The target was an AsnC family transcriptional regulator from Pseudomonadota.

Target sequence: MKGLPKLDRIDINILSQLQQNSQITNLALAEAVSLSPSPCLARVKRLEKAGYIVSYNARLNLAKLVDHIVVFTEVTLEDHRRNDFVRFETTLKTYSALQECHLVSGGYDYILKFIARNVFHYHQIMEDILSRDIGISKYFSYIVIKTVCVRDSVAIKELLDFTHTPGVESELPDETE

Starting minibinder sequence: MTEKEKRRKLARERAEELTKEALEHLEEIAKDGKWKVIIKEPIANIDDDNIKVKPVGLEKIKN

A model of the two together, with the target as the first chain:
Amino acid sequence: MKGLPKLDRIDINILSQLQQNSQITNLALAEAVSLSPSPCLARVKRLEKAGYIVSYNARLNLAKLVDHIVVFTEVTLEDHRRNDFVRFETTLKTYSALQECHLVSGGYDYILKFIARNVFHYHQIMEDILSRDIGISKYFSYIVIKTVCVRDSVAIKELLDFTHTPGVESELPDETE
Amino acid sequence: MTEKEKRRKLARERAEELTKEALEHLEEIAKDGKWKVIIKEPIANIDDDNIKVKPVGLEKIKN
Repeated sequence: MKGLPKLDRIDINILSQLQQNSQITNLALAEAVSLSPSPCLARVKRLEKAGYIVSYNARLNLAKLVDHIVVFTEVTLEDHRRNDFVRFETTLKTYSALQECHLVSGGYDYILKFIARNVFHYHQIMEDILSRDIGISKYFSYIVIKTVCVRDSVAIKELLDFTHTPGVESELPDETE
Repeated sequence: MTEKEKRRKLARERAEELTKEALEHLEEIAKDGKWKVIIKEPIANIDDDNIKVKPVGLEKIKN
């Protein structure tokens, strides 16, 4: 079998448990997925070696640590040649305040996520980026007023369902109320 | 005033302060004549119960 091995149901359950609590002990994890400890550990190590698990990280409550703002920035480039995209992306990766950078389909080219101390700091970052003369035609800044939801866990079972479950006709009672 | 209403009012004031601060900085940059301040208008009108902060930015001036 070429490439990464196909995951079975137990592997998926291990990944799901680790997303919820990466500090779970191997004993507790094995119990949760109905394995003895030795085969559970072997599966975890295989998942790590295969690259299904990239890293284990703490999620910080940044709002308790420091005042900050989150800004989403849409960017449009002047030109759309391969080198224009590469130059932009390579330069943007050097900014530690940049949390995400996505090439998108739509009326602009990139959506960026920044975390900065305040509006002044964000503008200093943008001013520095503009000074690099990397082909930015325009940008718009969307300052986050309220963060409603951020999830670190992904519903991987839903994403991996390649066989369509035969549709359950929507016979469920009305849930109004 | 309820706790929910107090939180909404503070969020609105914060959003307005951030927008004003952003525009002032952008207008200073635009004085150089290389960039113009742009503002993205929402498609629908802002209703009274919602806080809307218009996205602001710069567009390069071409000659």

Every structure described here, and every gain, loss or lack of change, was estimated by computation rather than measured.

## Step 1: A22S and K40R

The binder substitutions A22S, in the helix, and K40R, in the first strand, were together predicted to be advantageous. A22 had only grazed target V119 and H123, whereas serine rested against H123 and hydrogen-bonded to it. R40 kept the salt bridge to target E74 and the contact with F140, although the hydrogen bond to Y142 was absent from this model. The added hydroxyl offered a plausible explanation, but its effect could not be separated from that of the arginine. This design became the baseline.

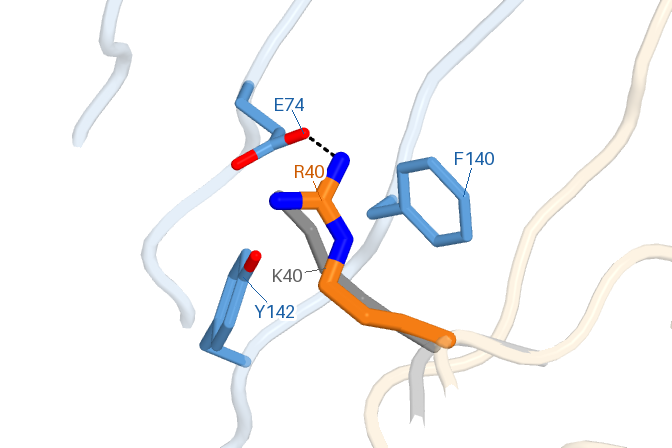
Binder substitution K40R, with the old side chain in gray, the new one in orange, and target E74, F140 and Y142 in blue. Each close-up shows one of several predicted models, with close polar atoms joined by dashes; the text follows the consensus of the predictions, so the two can differ.

## Step 2: L18Y, H25Q, D32K and P55I

Combining L18Y, H25Q and D32K in the helix with P55I in the second strand gave a design predicted to bind better. Y18 retained leucine's contacts with target V119 and I143 and extended to I69 and I145, covering more of this hydrophobic patch. D32 had made no steady contact, but the positively charged K32 formed a salt bridge with target E127. Q25 still lay against target F120 and H123, and I55 against F140 and Y142, while binder R14 gained a hydrogen bond to the backbone of target I145. Both wider packing and charge pairing may have helped. All four substitutions were carried forward.

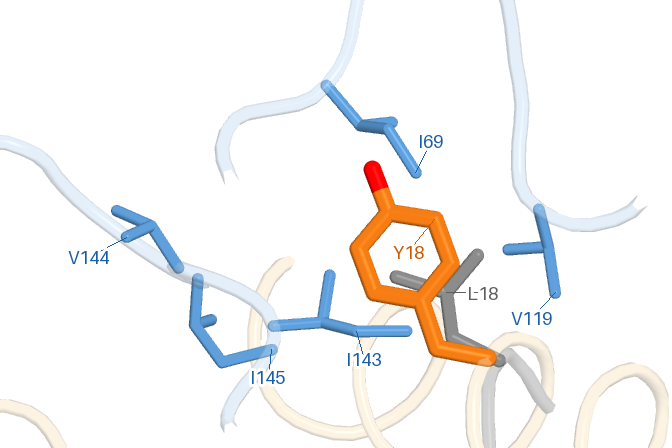
L18Y beside target I69, V119, I143 and I145.

## Step 3: W35I, R40V and I46M

The first-strand substitutions W35I, R40V and I46M were predicted to be severely damaging. The variant could not be placed reliably on the target, so only the old contacts offered clues. W35 had covered target L130 and I136, R40 had engaged target E74, F140 and, in this baseline, Y142, and I46 had lacked a steady partner. Removing the broad indole ring, the charge facing E74, or both was the likely cause. The baseline was retained.

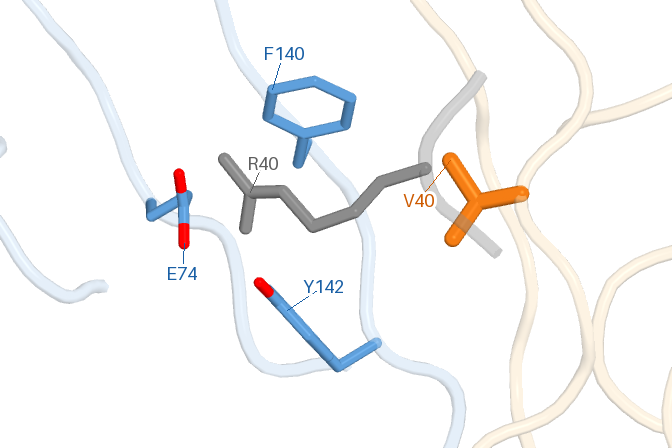
R40V laid onto the earlier design's pose, near target E74, F140 and Y142.

## Step 4: A15Q, I29K, R40K and I55M

With A15Q and I29K in the helix and R40K and I55M in the strands, the design came out behind in the prediction. Q15 still touched target I145, K29 still touched target E127, and K40 reproduced the contacts of arginine. However, M55 met target Y142 without reaching F140, and binder K32 lost its salt bridge to E127. Either loss could have contributed, and none of the substitutions was kept.

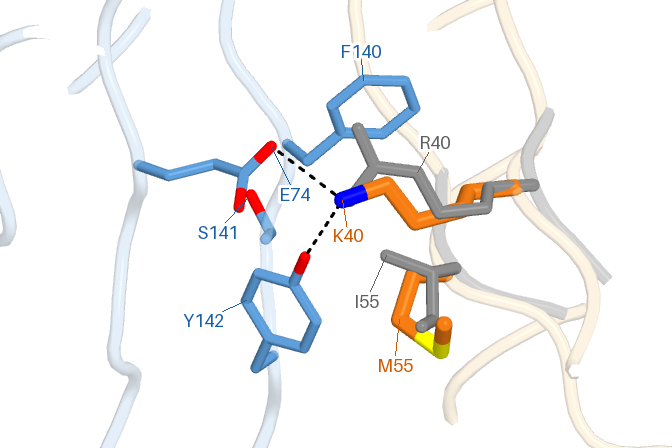
R40K and I55M with target E74, F140, S141 and Y142.

## Step 5: I29R and D47E

I29R in the helix and D47E in a loop were predicted to be tolerated, with little net change. R29 lay against target E127, as isoleucine had, and added a salt bridge to it, but the bridge from binder K32 disappeared. One charge pair had apparently replaced another. Neither acid at binder position 47 made steady contact with the target. The baseline stayed as it was.

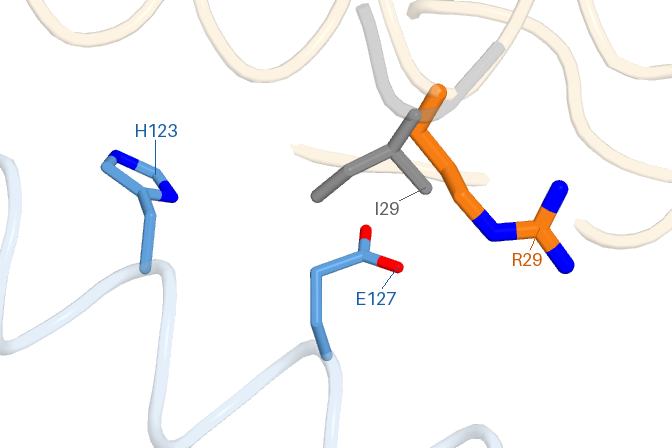
I29R beside target H123 and E127.

## Step 6: P42G and V56L

P42G and V56L, in the first and second strands respectively, came out ahead in the prediction and entered the baseline. The contacts did not explain the gain. Position 42 had no steady target partner before or after, and L56 preserved valine's main-chain hydrogen bond with target S141, a type of bond that requires no particular side chain. Binder Y18 even lost its contact with target I145.

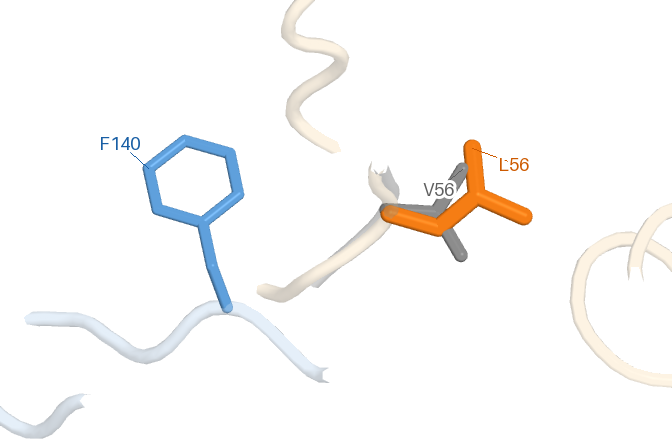
V56L near target F140.

## Step 7: A11Y, K32H, I39Y and L58Q

A variant carrying A11Y and K32H in the helix and I39Y and L58Q in the strands was predicted to bind worse. Y11 reached target I145 and K146, where alanine had scarcely met I145, and Y39 remained as marginal to target F140 as isoleucine had been. Histidine, mostly uncharged at neutral pH, lost the salt bridge from position 32 to target E127. Q58 kept leucine's contacts with target Y139 and added a hydrogen bond. The lost charge or the greater polarity at position 58 may have outweighed the new contacts, and the variant was set aside.

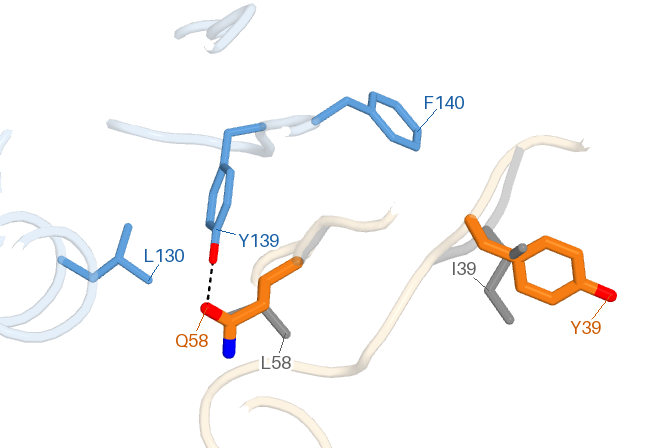
L58Q and I39Y with target L130, Y139 and F140.

## Step 8: I38L and L58M

The strand substitutions I38L and L58M came out about level with the baseline in the prediction. L38 sat against target K138 and F140 as before, and M58 maintained both the packing and the main-chain hydrogen bond with target Y139. Exchanging nonpolar side chains of similar size appeared to preserve the fit. Neither substitution was adopted.

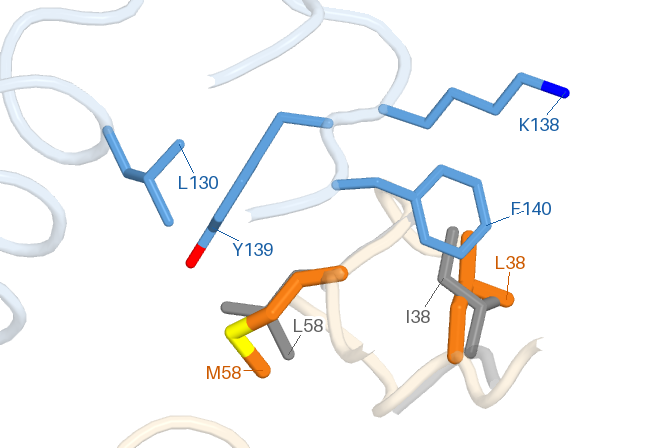
L58M and I38L alongside target L130, K138, Y139 and F140.

## Step 9: L26V, L58M and E59L

When L26V in the helix accompanied L58M and E59L in the second strand, the design fell far behind in the prediction and was discarded. No dependable bound arrangement emerged. In the baseline, L26, L58 and E59 had contacted target H123, Y139 and K138, respectively. Because L58M had been tolerated in step 8, the other substitutions were the likelier causes: valine shortened the side chain facing H123, and leucine removed a negative charge beside K138.

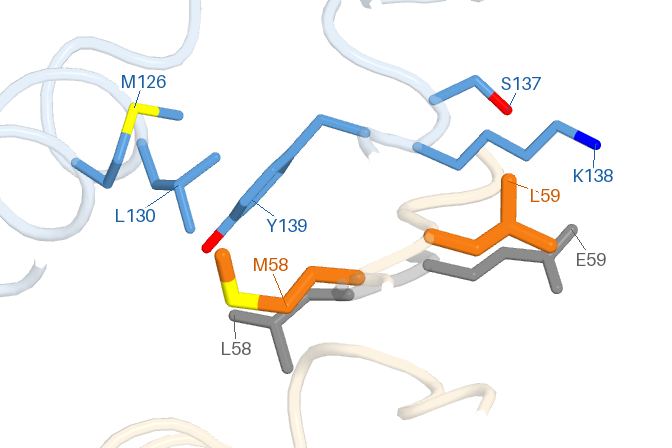
L58M and E59L laid onto the earlier design's pose, near target M126, L130, S137, K138 and Y139.

## Step 10: S22A and L58A

The helix reversion S22A, paired with L58A in the second strand, was predicted to be damaging. Without its hydroxyl, residue 22 lost the hydrogen bond to target H123 and again only skimmed the surface. A58 retained the main-chain bond and contact with target Y139, although a methyl group offered less nonpolar area than leucine. The result was consistent with a useful role for S22, without isolating it. The baseline was unchanged.

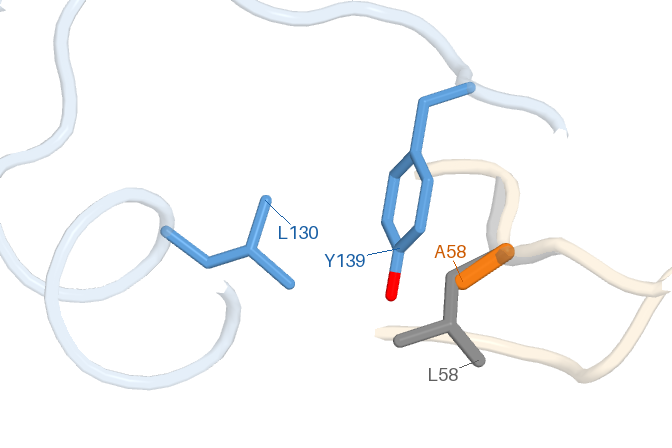
L58A next to target L130 and Y139.

## Step 11: Y18V, S22N and L58V

Y18V and S22N in the helix, with L58V in the second strand, were predicted to make binding much worse. V18 touched target I143 and I145 but no longer reached I69 or V119. N22 still hydrogen-bonded to target H123, though its packing shifted to I143, and V58 kept the contacts with target Y139. Elsewhere, binder L26 gained contact with Y139 and binder I29 lost contact with target E127. These changes suggested poorer coverage of the hydrophobic patch and an altered seating of the helix. The variant was dropped.

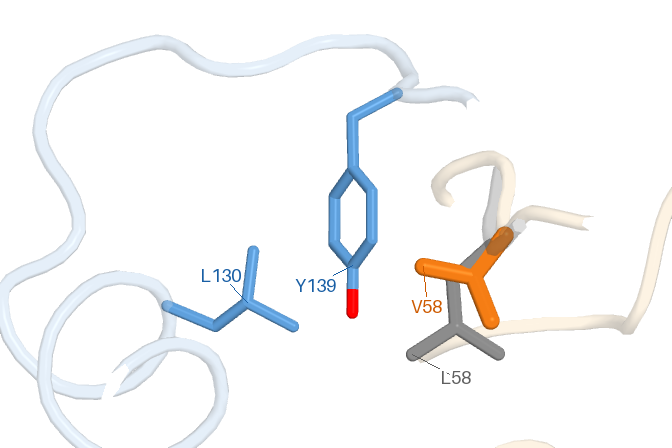
L58V next to target L130 and Y139.

## Step 12: Q25N and E41D

Shortening two side chains, through Q25N in the helix and E41D in the first strand, was predicted to be roughly neutral. The smaller amide still reached target F120 and H123, and position 41 lacked a steady target contact in either form. The extra methylene groups thus seemed dispensable, but the baseline kept Q25 and E41.

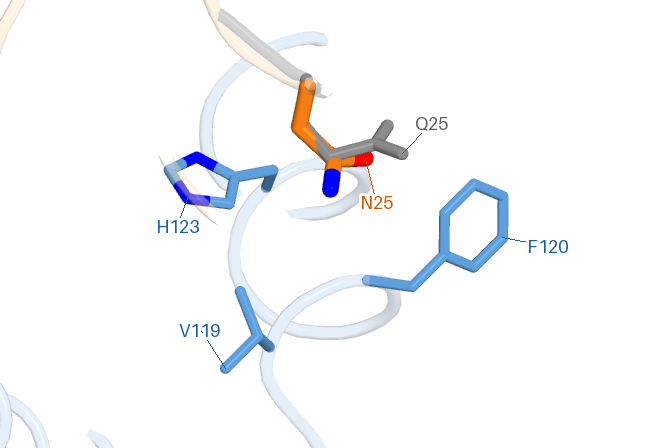
Q25N with target V119, F120 and H123.

## Step 13: I55S and E59D

The second-strand pair I55S and E59D came out behind in the prediction and was not retained. Small, polar S55 touched target Y142 but lost F140, whereas D59 kept its charge and its contact with target K138. Binder Y18 also gave up target I69 while gaining contact with S141 and a hydrogen bond to its backbone. As in step 4, a setback coincided with position 55 losing F140, suggesting that spanning both aromatic rings mattered.

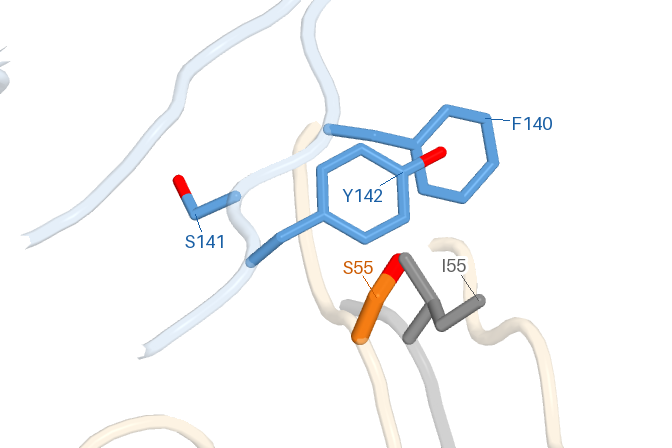
I55S beside target F140, S141 and Y142.

## Step 14: A11L, Y18L, Q25F and I55L

Worse binding was predicted for A11L, Y18L and Q25F in the helix combined with I55L in the second strand. L11 settled against target I145, and F25 added target Q124 to its contacts. In exchange, L18 lost target I69 and L55 lost target F140. Since leucine and isoleucine differ only in branching, the latter loss suggested that shape mattered at position 55 as well as hydrophobicity, though its share of the outcome was unknown. The baseline stood.

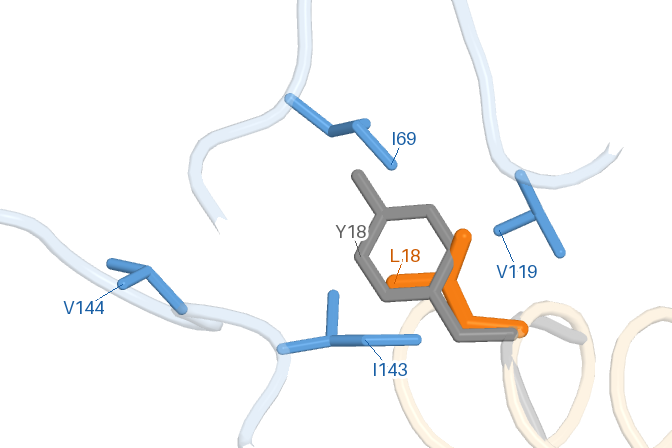
Y18L with target I69, V119, I143 and V144.

## Step 15: A11Y, A15I and E17K

The helix substitutions A11Y, A15I and E17K were predicted to be advantageous and were carried forward. Y11 lay against target I145 and K146, I15 presented a larger nonpolar side chain to I145, and binder Y18 regained its own contact with that residue. Position 17 had no steady partner with either charge. Fuller burial of I145 was a reasonable inference. A11Y had made the same contacts in step 7, which suggested that its companions had caused that earlier decline.

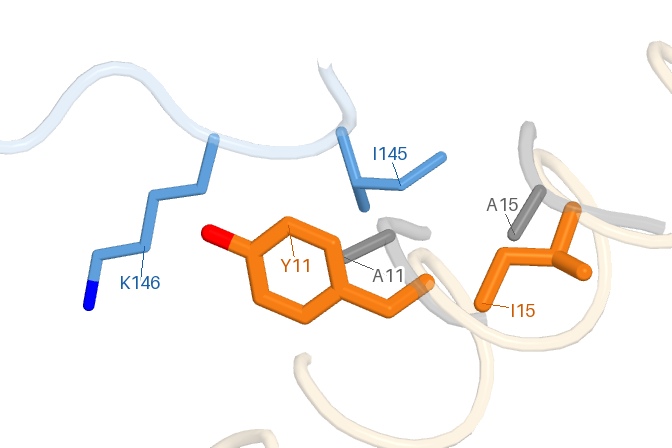
A11Y and A15I beside target I145 and K146.

## Step 16: Y18M, L26Y, I46Y and K60T

Y18M and L26Y in the helix, together with I46Y and K60T in the strands, left the design far behind in the prediction. M18 retained only I143 of the target's hydrophobic patch, and Y46 lost the contact that I46 made with target I145 in this baseline. T60 preserved the main-chain bond to target S137 but lacked lysine's salt bridges to E78 and D133. Y26 added contact with target Y139 and a hydrogen bond to S141, apparently too little to compensate. None of these substitutions was kept.

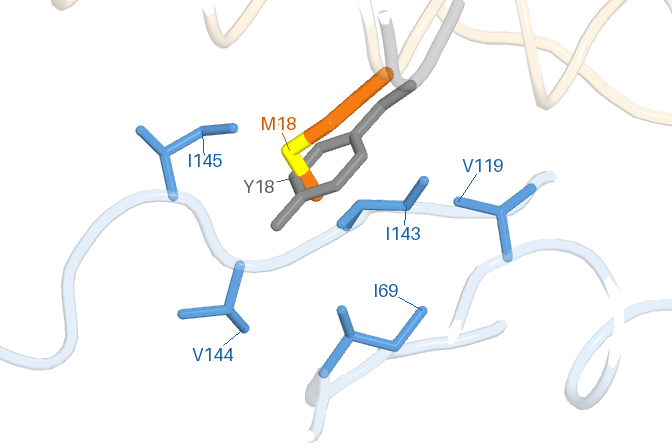
Y18M with target I69, V119, I143 and I145.

## Step 17: Y11E, I38A, R40K and K60Y

Y11E in the helix, with I38A, R40K and K60Y in the strands, was predicted to be strongly damaging. The binder sat differently on the target. E11 only brushed target K146, A38 kept target F140 but lost K138, and K40 had no steady partner. Y60 gave up the salt bridges and lay against target L130, K138 and Y139, its main-chain bond moving from S137 to Y139. Because K40 had reached target E74 in earlier designs, its disengagement probably reflected the overall shift. The baseline was retained.

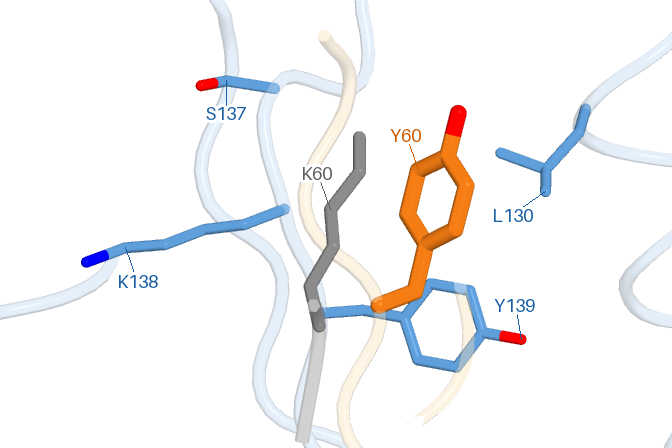
K60Y with the old binder laid onto the new pose, near target L130, S137, K138 and Y139.

## The resulting design

The best design was the baseline from step 15, which was predicted to bind far better than the starting sequence. It carried A11Y, A15I, E17K, L18Y, A22S, H25Q, D32K, K40R, P42G, P55I and V56L.

Final sequence: MTEKEKRRKLYRERIEKYTKESLEQLEEIAKKGKWKVIIREGIANIDDDNIKVKILGLEKIKN

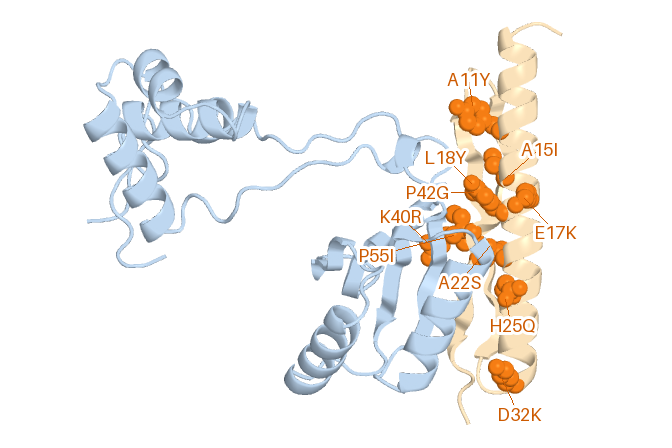
The final complex, with the target in pale blue, the binder in pale orange, and side chains that differ from the start as orange spheres.

## What the predictions favored

Because substitutions were always made in groups, the preferences of single positions remained inferences. Along the binder helix, the predictions favored large side chains over the target's hydrophobic patch: Y18 across I69, V119, I143 and I145, with Y11 and I15 also covering I145. Target H123 was best served by a small hydrogen-bonding serine at binder position 22, flanked by an amide at 25 and leucine at 26. Target E127 suited a positive partner, supplied by K32 or about equally well by R29.

In the strands, the favored designs paired the backbone of binder residues 56, 58 and 60 with target S141, Y139 and S137. They placed W35 over target L130 and I136, I55 across target F140 and Y142, and medium-sized nonpolar side chains at binder positions 38 and 58. Complementary charges surrounded this packing, with binder R40 facing target E74, binder E59 beside target K138, and binder K60 bridging target E78 and D133.

The predictions disfavored combinations that made residue 18 smaller, drew residue 55 away from target F140, replaced binder L26 or W35, or removed these charge partners. New contacts elsewhere did not rescue such variants, whereas the designs that advanced kept the existing interface largely intact.